A minibinder for the BsuPI domain of a Paenibacillaceae protein

The surface covered by the binder is a stretch of β-strands and adjoining loops, where tyrosines lie among charged side chains. It belongs to an intracellular proteinase inhibitor BsuPI domain-containing protein from Paenibacillaceae. The binder, 80 residues long, meets it with an N-terminal loop and two helices. All structures and binding effects described here are computed, not measured.

Target sequence: MNLDYEAKVVFIPETGKRGERVTMKVDYENVDPSESDRSVLRISEYGIYDVMKKEGDRSFSWSYSIPWEAPLRTYEIEVYVLDAQGNKGPIQSVRYQVSG

Starting binder sequence: MEENAEELTVEELKENLQEKEAAFRVLYAELIRLRARAAQGGGNEEVEEEIRFAQRMLATIAAMMARIFAVYERKKREQQ

Backbone model:
């Protein structure tokens, strides 16, 4: 696996509101399509560990309903690929703000 | 909730459970701190919201761990 890949957020609302369902889309660059079998999303502080929906060879999406009690702050979302053998690539971070 | 645990391998399910257990421990400690703060007269609407959020997330983590563990055990038996 190329360990120098980069996760690029290609779609996410700039901010989200509590009670809304939000979708994030990620494309990975500098990785061979055969090496990007699955993508995992983590928000470790809250025990979130999801396999993202595959949209294409290197494209993945994830949707989540923002809880009504969620603190109004910026959350750090981690994403990474798994190849067909289950090898984990470098973790990439995406920040997302819940504003209202 | 989380997507289909059936898409995860046994090792990924184990890692998922480990992450959730760690998050549960930290969040539970935070809930205890928040309740103590509220009991000592430091409570307000913001603290009460943080308490409700912690309670909701703890319940969610516990429910998901039970579901994921069931899938993990089944898949582990199938490796035999």
């Amino acid at each position: 696996m190329n360990l120098d890949y980069e996760a690029k957020v290609v779609f996410i609302p700039e901010t989200g509101k509590r009670g809304e369902r939000v979708t994030m889309k990620v494309d990975y660059e500098n990785v061979d399509p055969s090496e990007s079998d699955r993508s995992v999303l983590r928000i470790s502080e809250y025990g979130i560990y999801d396999v993202m929906k595959k949209e294409g060879d290197r494209s993945f999406s994830w949707s989540y309903s923002i809880p009504w009690e969620a603190p109004l702050r910026t959350y750090e979302i981690e994403v990474y690929v798994l190849d067909a053998q289950g090898n984990k690539g470098p973790i990439q971070s995406v920040r997302y703000q819940v504003s209202g | 909730m989380e997507e289909n645990a059936e898409e995860l391998t046994v090792e990924e399910l184990k890692e998922n459970l480990q992450e959730k257990e760690a998050a549960f421990r930290v969040l539970y400690a935070e809930l205890i701190r928040l309740r103590a703060r509220a009991a000592q007269g430091g409570g307000n609407e913001e603290v009460e919201e943080e308490i409700r959020f912690a309670q909701r997330m703890l319940a969610t983590i516990a429910a998901m761990m039970a579901r994921i563990f069931a899938v993990y055990e089944r898949k582990k038996r199938e490796q035999q």

In the starting model, the binder's first helix runs past target Y49 and offers acidic side chains to the target's R38, R42 and K88. The second helix covers the target loop from P67 to P71, and both helices touch target Y46. Each round makes a substitution in the parent sequence, meaning the best design up to that point.

Round 1. From what the model says, E15L likely diminishes binding greatly. In the parent sequence, E15 on the first helix forms salt bridges with target R42 and K88 and rests against target Y49. Leucine could lie against a tyrosine but cannot pair with basic groups. The variant has no reliably predicted placement, so the lost charge pairing is only an inferred cause. E15 stays.

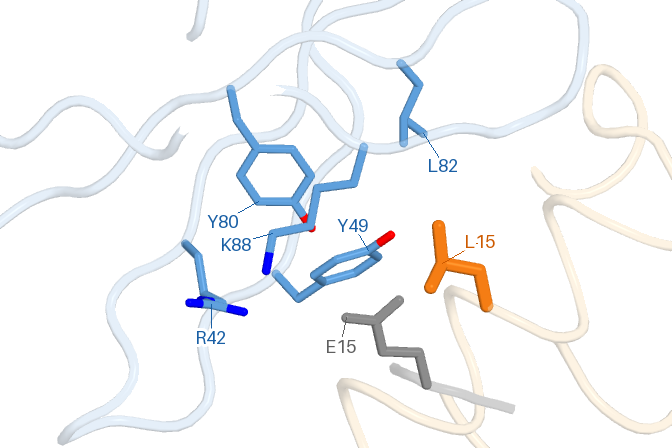
Binder E15L beside target R42, Y49 and K88, with the old side chain in gray, the new one in orange and target residues in blue. The close-ups each come from a single predicted structure, whose polar contacts are dashed; the description keeps to bonds found in a majority of the models.

Round 2. The R56D variant is set against the parent sequence, and its predicted binding is inferior. R56, on the binder's second helix, forms a salt bridge with target E69. Aspartate puts a negative charge near that glutamate, presumably turning attraction into repulsion. Arginine is kept.

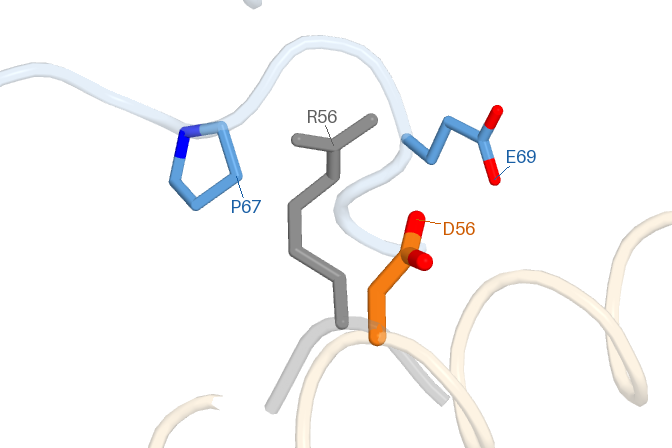
Binder R56D with target P67 and E69.

Round 3. Should E2N be made, recognition of the target is expected to continue about unaltered. In this position of the binder's N-terminal loop, glutamate and asparagine alike only graze target D50, so there seems little to gain or lose. The substitution is not carried forward.

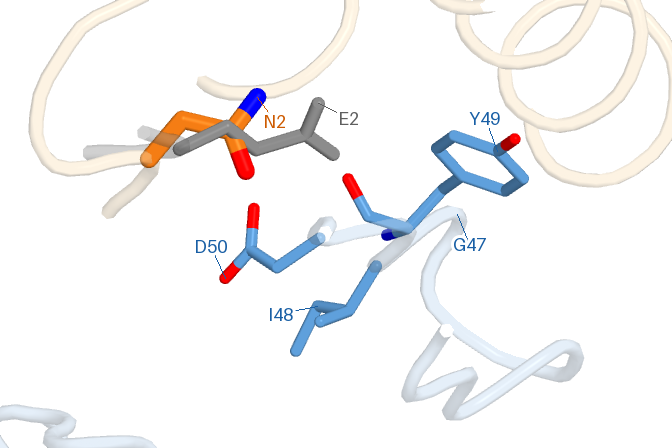
Binder E2N beside the target segment from G47 to D50.

Round 4. According to the model, E19D likely enhances binding greatly. This first-helix residue forms a salt bridge with target R42 both before and after it is shortened by a methylene group. The new contacts appear elsewhere: binder E3 settles against target D50, binder E7 against target V51, and binder L27 against target Y46. A plausible reading is that the shorter acid preserves the ion pair while letting the binder sit more snugly along the surface. The E19D variant becomes the parent sequence.

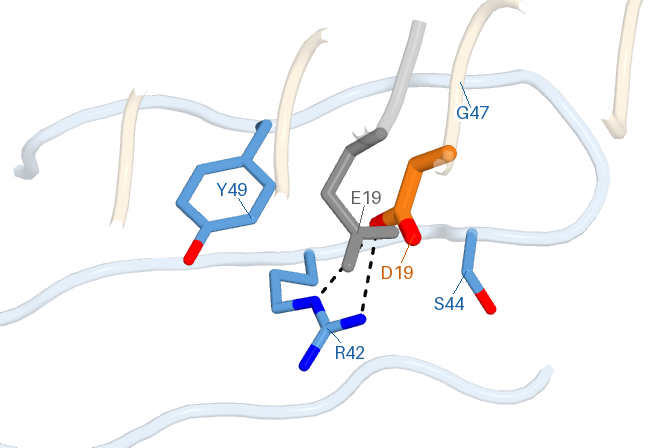
Binder E19D with target R42, S44, G47 and Y49.

Round 5. Compared with the new parent sequence, the E7L variant is essentially indistinguishable in computed binding. Either residue at this loop position lies against target V51 and makes a backbone hydrogen bond to target R38. Neither contact needs a carboxylate, which may explain the tolerance. E7 is retained.

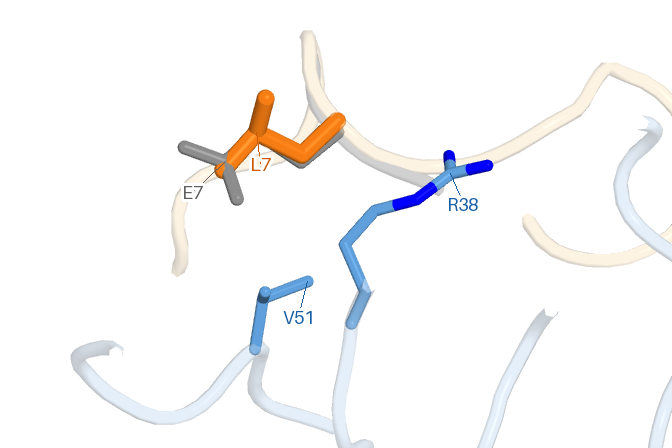
Binder E7L with target R38 and V51.

Round 6. Should E15M be made, recognition is predicted to deteriorate sharply. Binder E15 now lies against target Y49, hydrogen-bonds to it and pairs with target K88. Methionine merely brushes the tyrosine, and binder L27 loses its contact with target Y46. Taken with the leucine result, this suggests that a nonpolar chain of similar size cannot stand in for the carboxylate. E15 stays.

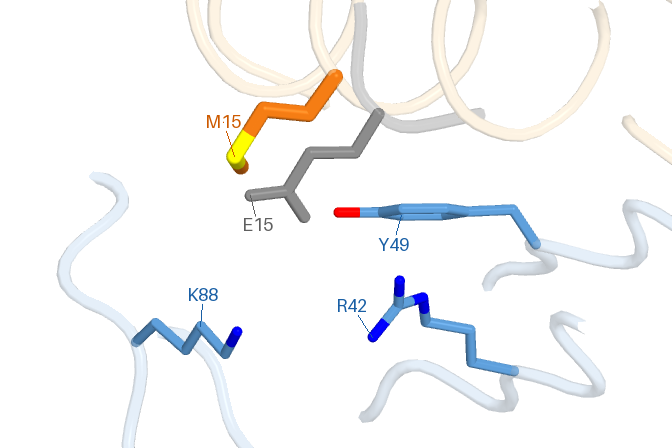
Binder E15M with target R42, Y49 and K88.

Round 7. The model indicates that F53W likely diminishes binding. F53, on the binder's second helix, nestles among target Y46, P67, E69, A70 and P71, and tryptophan keeps all of these except P67. Binder R56 gains contact with target E69, but binder E3 and E7 no longer rest on target D50 and V51, and the salt bridge from binder E49 to target R18 disappears. The larger ring may shift the binder enough to disturb distant contacts. Phenylalanine is kept.

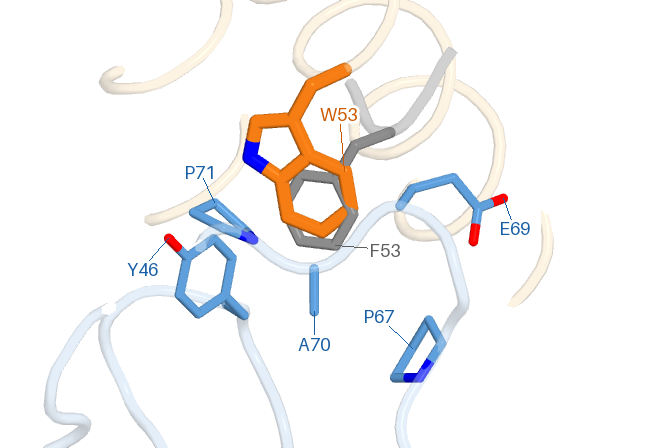
Binder F53W among target Y46, P67, E69, A70 and P71.

Round 8. The E3M variant is weighed against the parent sequence, and its modelled binding is far inferior. From the binder's loop, E3 hydrogen-bonds to the backbone of target Y49 and leans on target D50. Methionine only skims those residues, while binder E7 and L8 lose their contacts with target V51 and Y49, respectively. The hydrogen bond probably helps pin the loop to the target strand. E3 remains.

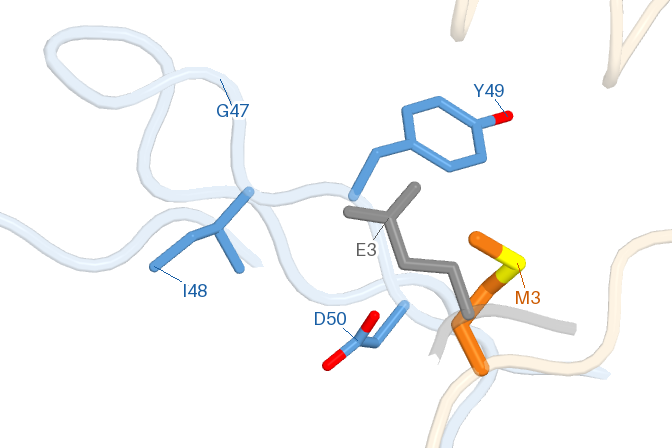
Binder E3M with target G47, I48, Y49 and D50.

Round 9. With A23D, recognition of the target is expected to deteriorate severely. The methyl group of binder A23, on the first helix, sits against target Y46. The model cannot place the variant with confidence, so its contacts are unknown. Aspartate plausibly crowds this spot and brings a charge that is costly to withdraw from water. Alanine is kept.

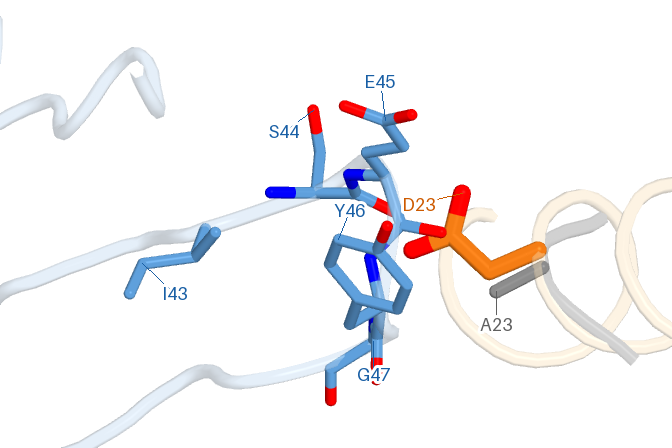
The binder's A23D variant laid onto the parent's pose, beside target I43 to G47.

Round 10. From what the model says, E3D likely weakens binding. Aspartate keeps the charge of this loop residue but makes no lasting contact, whereas glutamate reaches the backbone of target Y49 and lies against target D50. Since methionine also fares poorly, the position appears to need both reach and a hydrogen-bonding tip. The shortening favored at binder position 19 is disfavored here, and E3 stays.

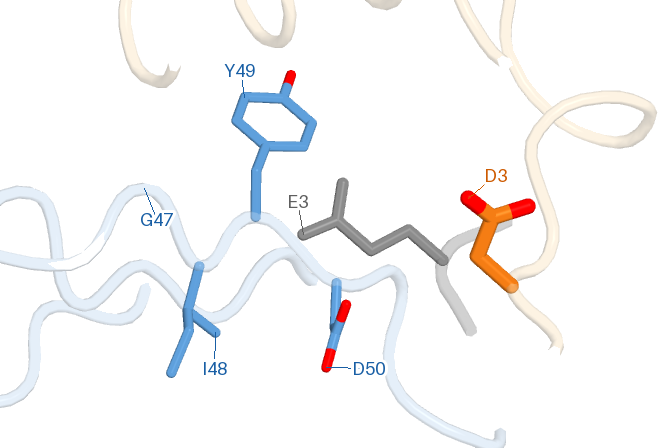
Binder E3D beside target G47 to D50.

Round 11. Set against the parent sequence, the L27R variant is inferior in predicted binding. L27, on the binder's first helix, rests on target Y46. Arginine keeps that contact and adds a salt bridge to target E45 and a hydrogen bond to its backbone. The contacts therefore do not explain the result, although desolvating and ordering a long charged chain may cost more than the new bonds return. L27 is retained.

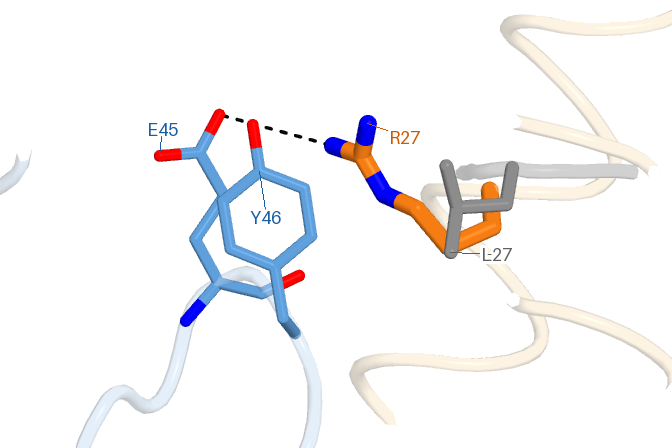
Binder L27R with target E45 and Y46.

Round 12. Should E12I be made, modelled recognition deteriorates. Both residues at this first-helix position lie against target Y49 and L82. Elsewhere, binder I61 gains contact with target Y46 while binder L8 parts from target Y49, an exchange that gives no clear explanation. E12 pairs with target R38 in the starting design, so its charge may still be useful near that basic residue. The glutamate stays.

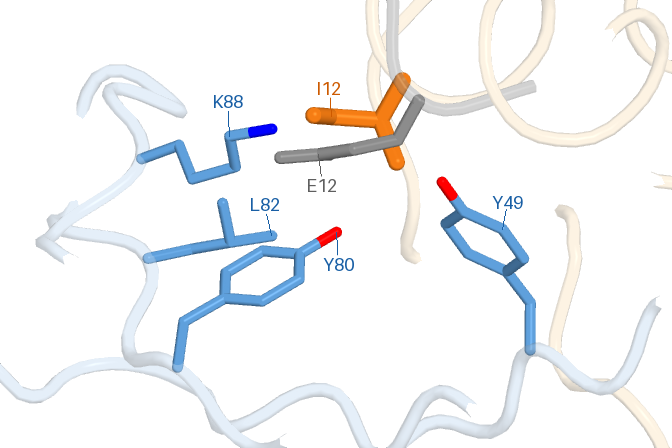
Binder E12I with target Y49, Y80, L82 and K88.

Round 13. By the model's account, A23H likely diminishes binding greatly. Alanine fits against target Y46, whereas histidine, like aspartate, leaves the binder without a dependable placement. That such different side chains fare alike points to size as the shared problem, though this remains an inference. A23 is kept.

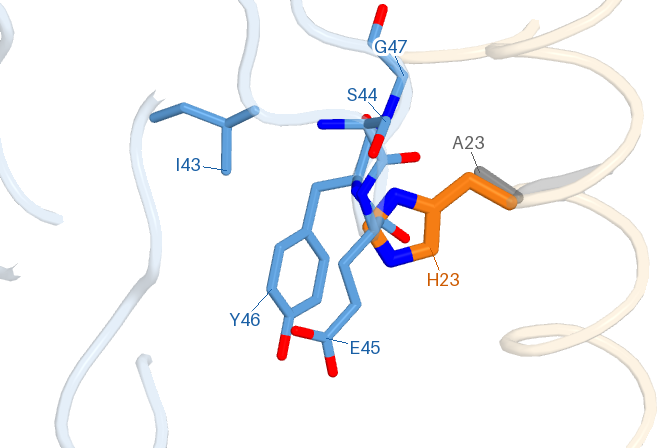
The binder's A23H variant laid onto the parent's pose, beside target I43 to G47.

Round 14. R56D is made again, now alongside D19, and computed binding is inferior to that of the parent sequence. In this parent, binder R56 rests on target P67 and shows no salt bridge. Aspartate gives up that contact and again lies near target E69, making repulsion between like charges a plausible cause in both backgrounds. R56 remains.

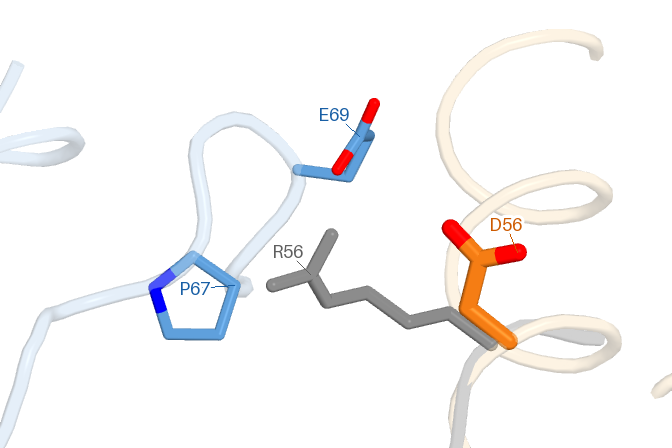
Binder R56D near target P67 and E69.

Round 15. If L27V is made, recognition is expected to decline. The shorter valine does not maintain leucine's contact with target Y46. Binder F53 also comes away from target Y46 and P67, and binder E49 from target R18. New hydrogen bonds, from binder N16 to the backbone of target Y49 and from binder T60 to target E69, apparently do not compensate. Together with the arginine result, this suggests a need for a nonpolar side chain of sufficient reach. Leucine stays.

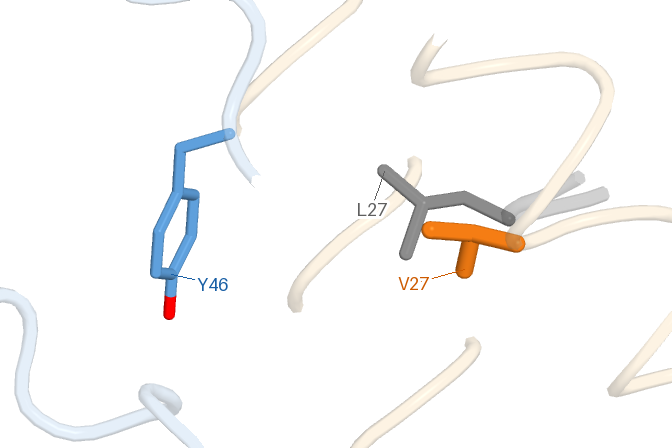
Binder L27V with target Y46.

Round 16. The model suggests that E3L likely diminishes binding. Leucine makes only glancing contact with target Y49, giving up glutamate's hydrogen bond to that backbone and its contact with target D50. Binder E7 again lifts from target V51. As with methionine, a nonpolar chain seems unable to secure the loop. E3 is kept.

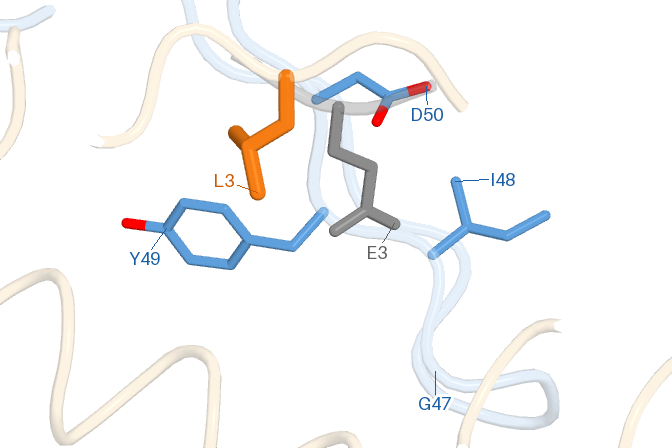
Binder E3L with target G47, I48, Y49 and D50.

Round 17. The T60Q variant is set against the parent sequence, and its predicted binding is superior. T60, on the binder's second helix, has no persistent contact with the target. The longer glutamine just reaches target I48 and Y64, and the neighboring binder I61 comes to rest on target Y46. Glutamine's own contacts are faint, so the benefit may come indirectly from better seating of the helix. T60Q is carried forward.

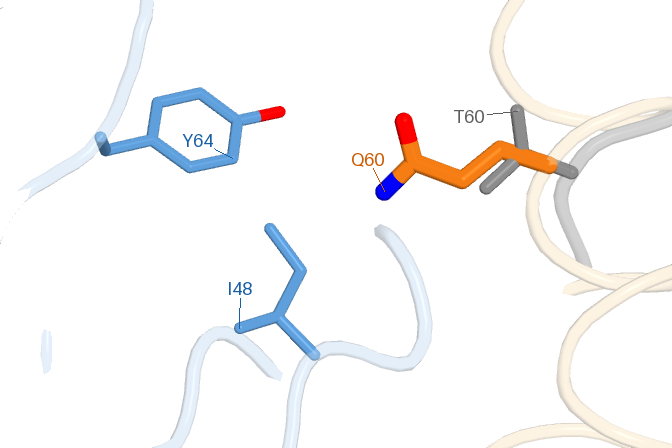
Binder T60Q with target I48 and Y64.

The best design overall is E19D+T60Q. Its interface is modelled with confidence, and its predicted binding is far better than that of the starting design.

Final binder sequence: MEENAEELTVEELKENLQDKEAAFRVLYAELIRLRARAAQGGGNEEVEEEIRFAQRMLAQIAAMMARIFAVYERKKREQQ

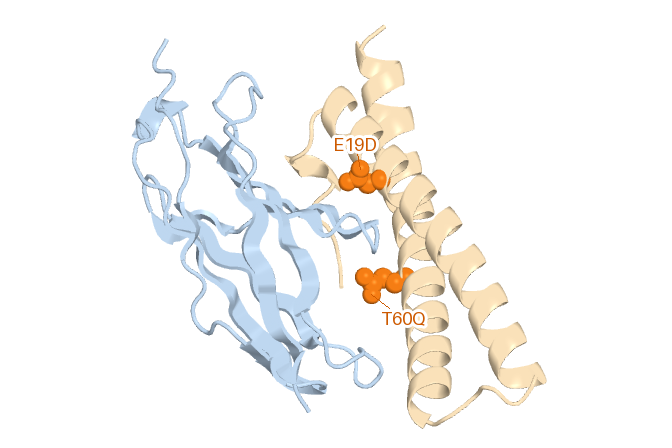
The whole final complex, with the target in pale blue, the binder in pale orange and the side chains of binder D19 and Q60 as orange spheres.

The predictions favor a binder that meets the target's basic patch with acids of suitable length: glutamate at position 15 for target R42, K88 and Y49, aspartate at 19 for target R42, and glutamate at 12 near target R38. They also favor glutamate at binder position 3, reaching the backbone of target Y49, and arginine at 56, facing target E69.

Around target Y46, the preference is for closely fitted nonpolar side chains: alanine at binder position 23, leucine at 27 and phenylalanine at 53, which also covers the target's P67 to P71 loop. Binder M57 and I61 join this cluster but are untested. Glutamine is preferred to threonine at binder position 60, while positions 2 and 7 tolerate the substitutions tried. The predictions argue against nonpolar replacements at binder positions 3, 12 and 15, shorter side chains at 3 and 27, added bulk at 23 and 53, arginine at 27, and a negative charge at 56.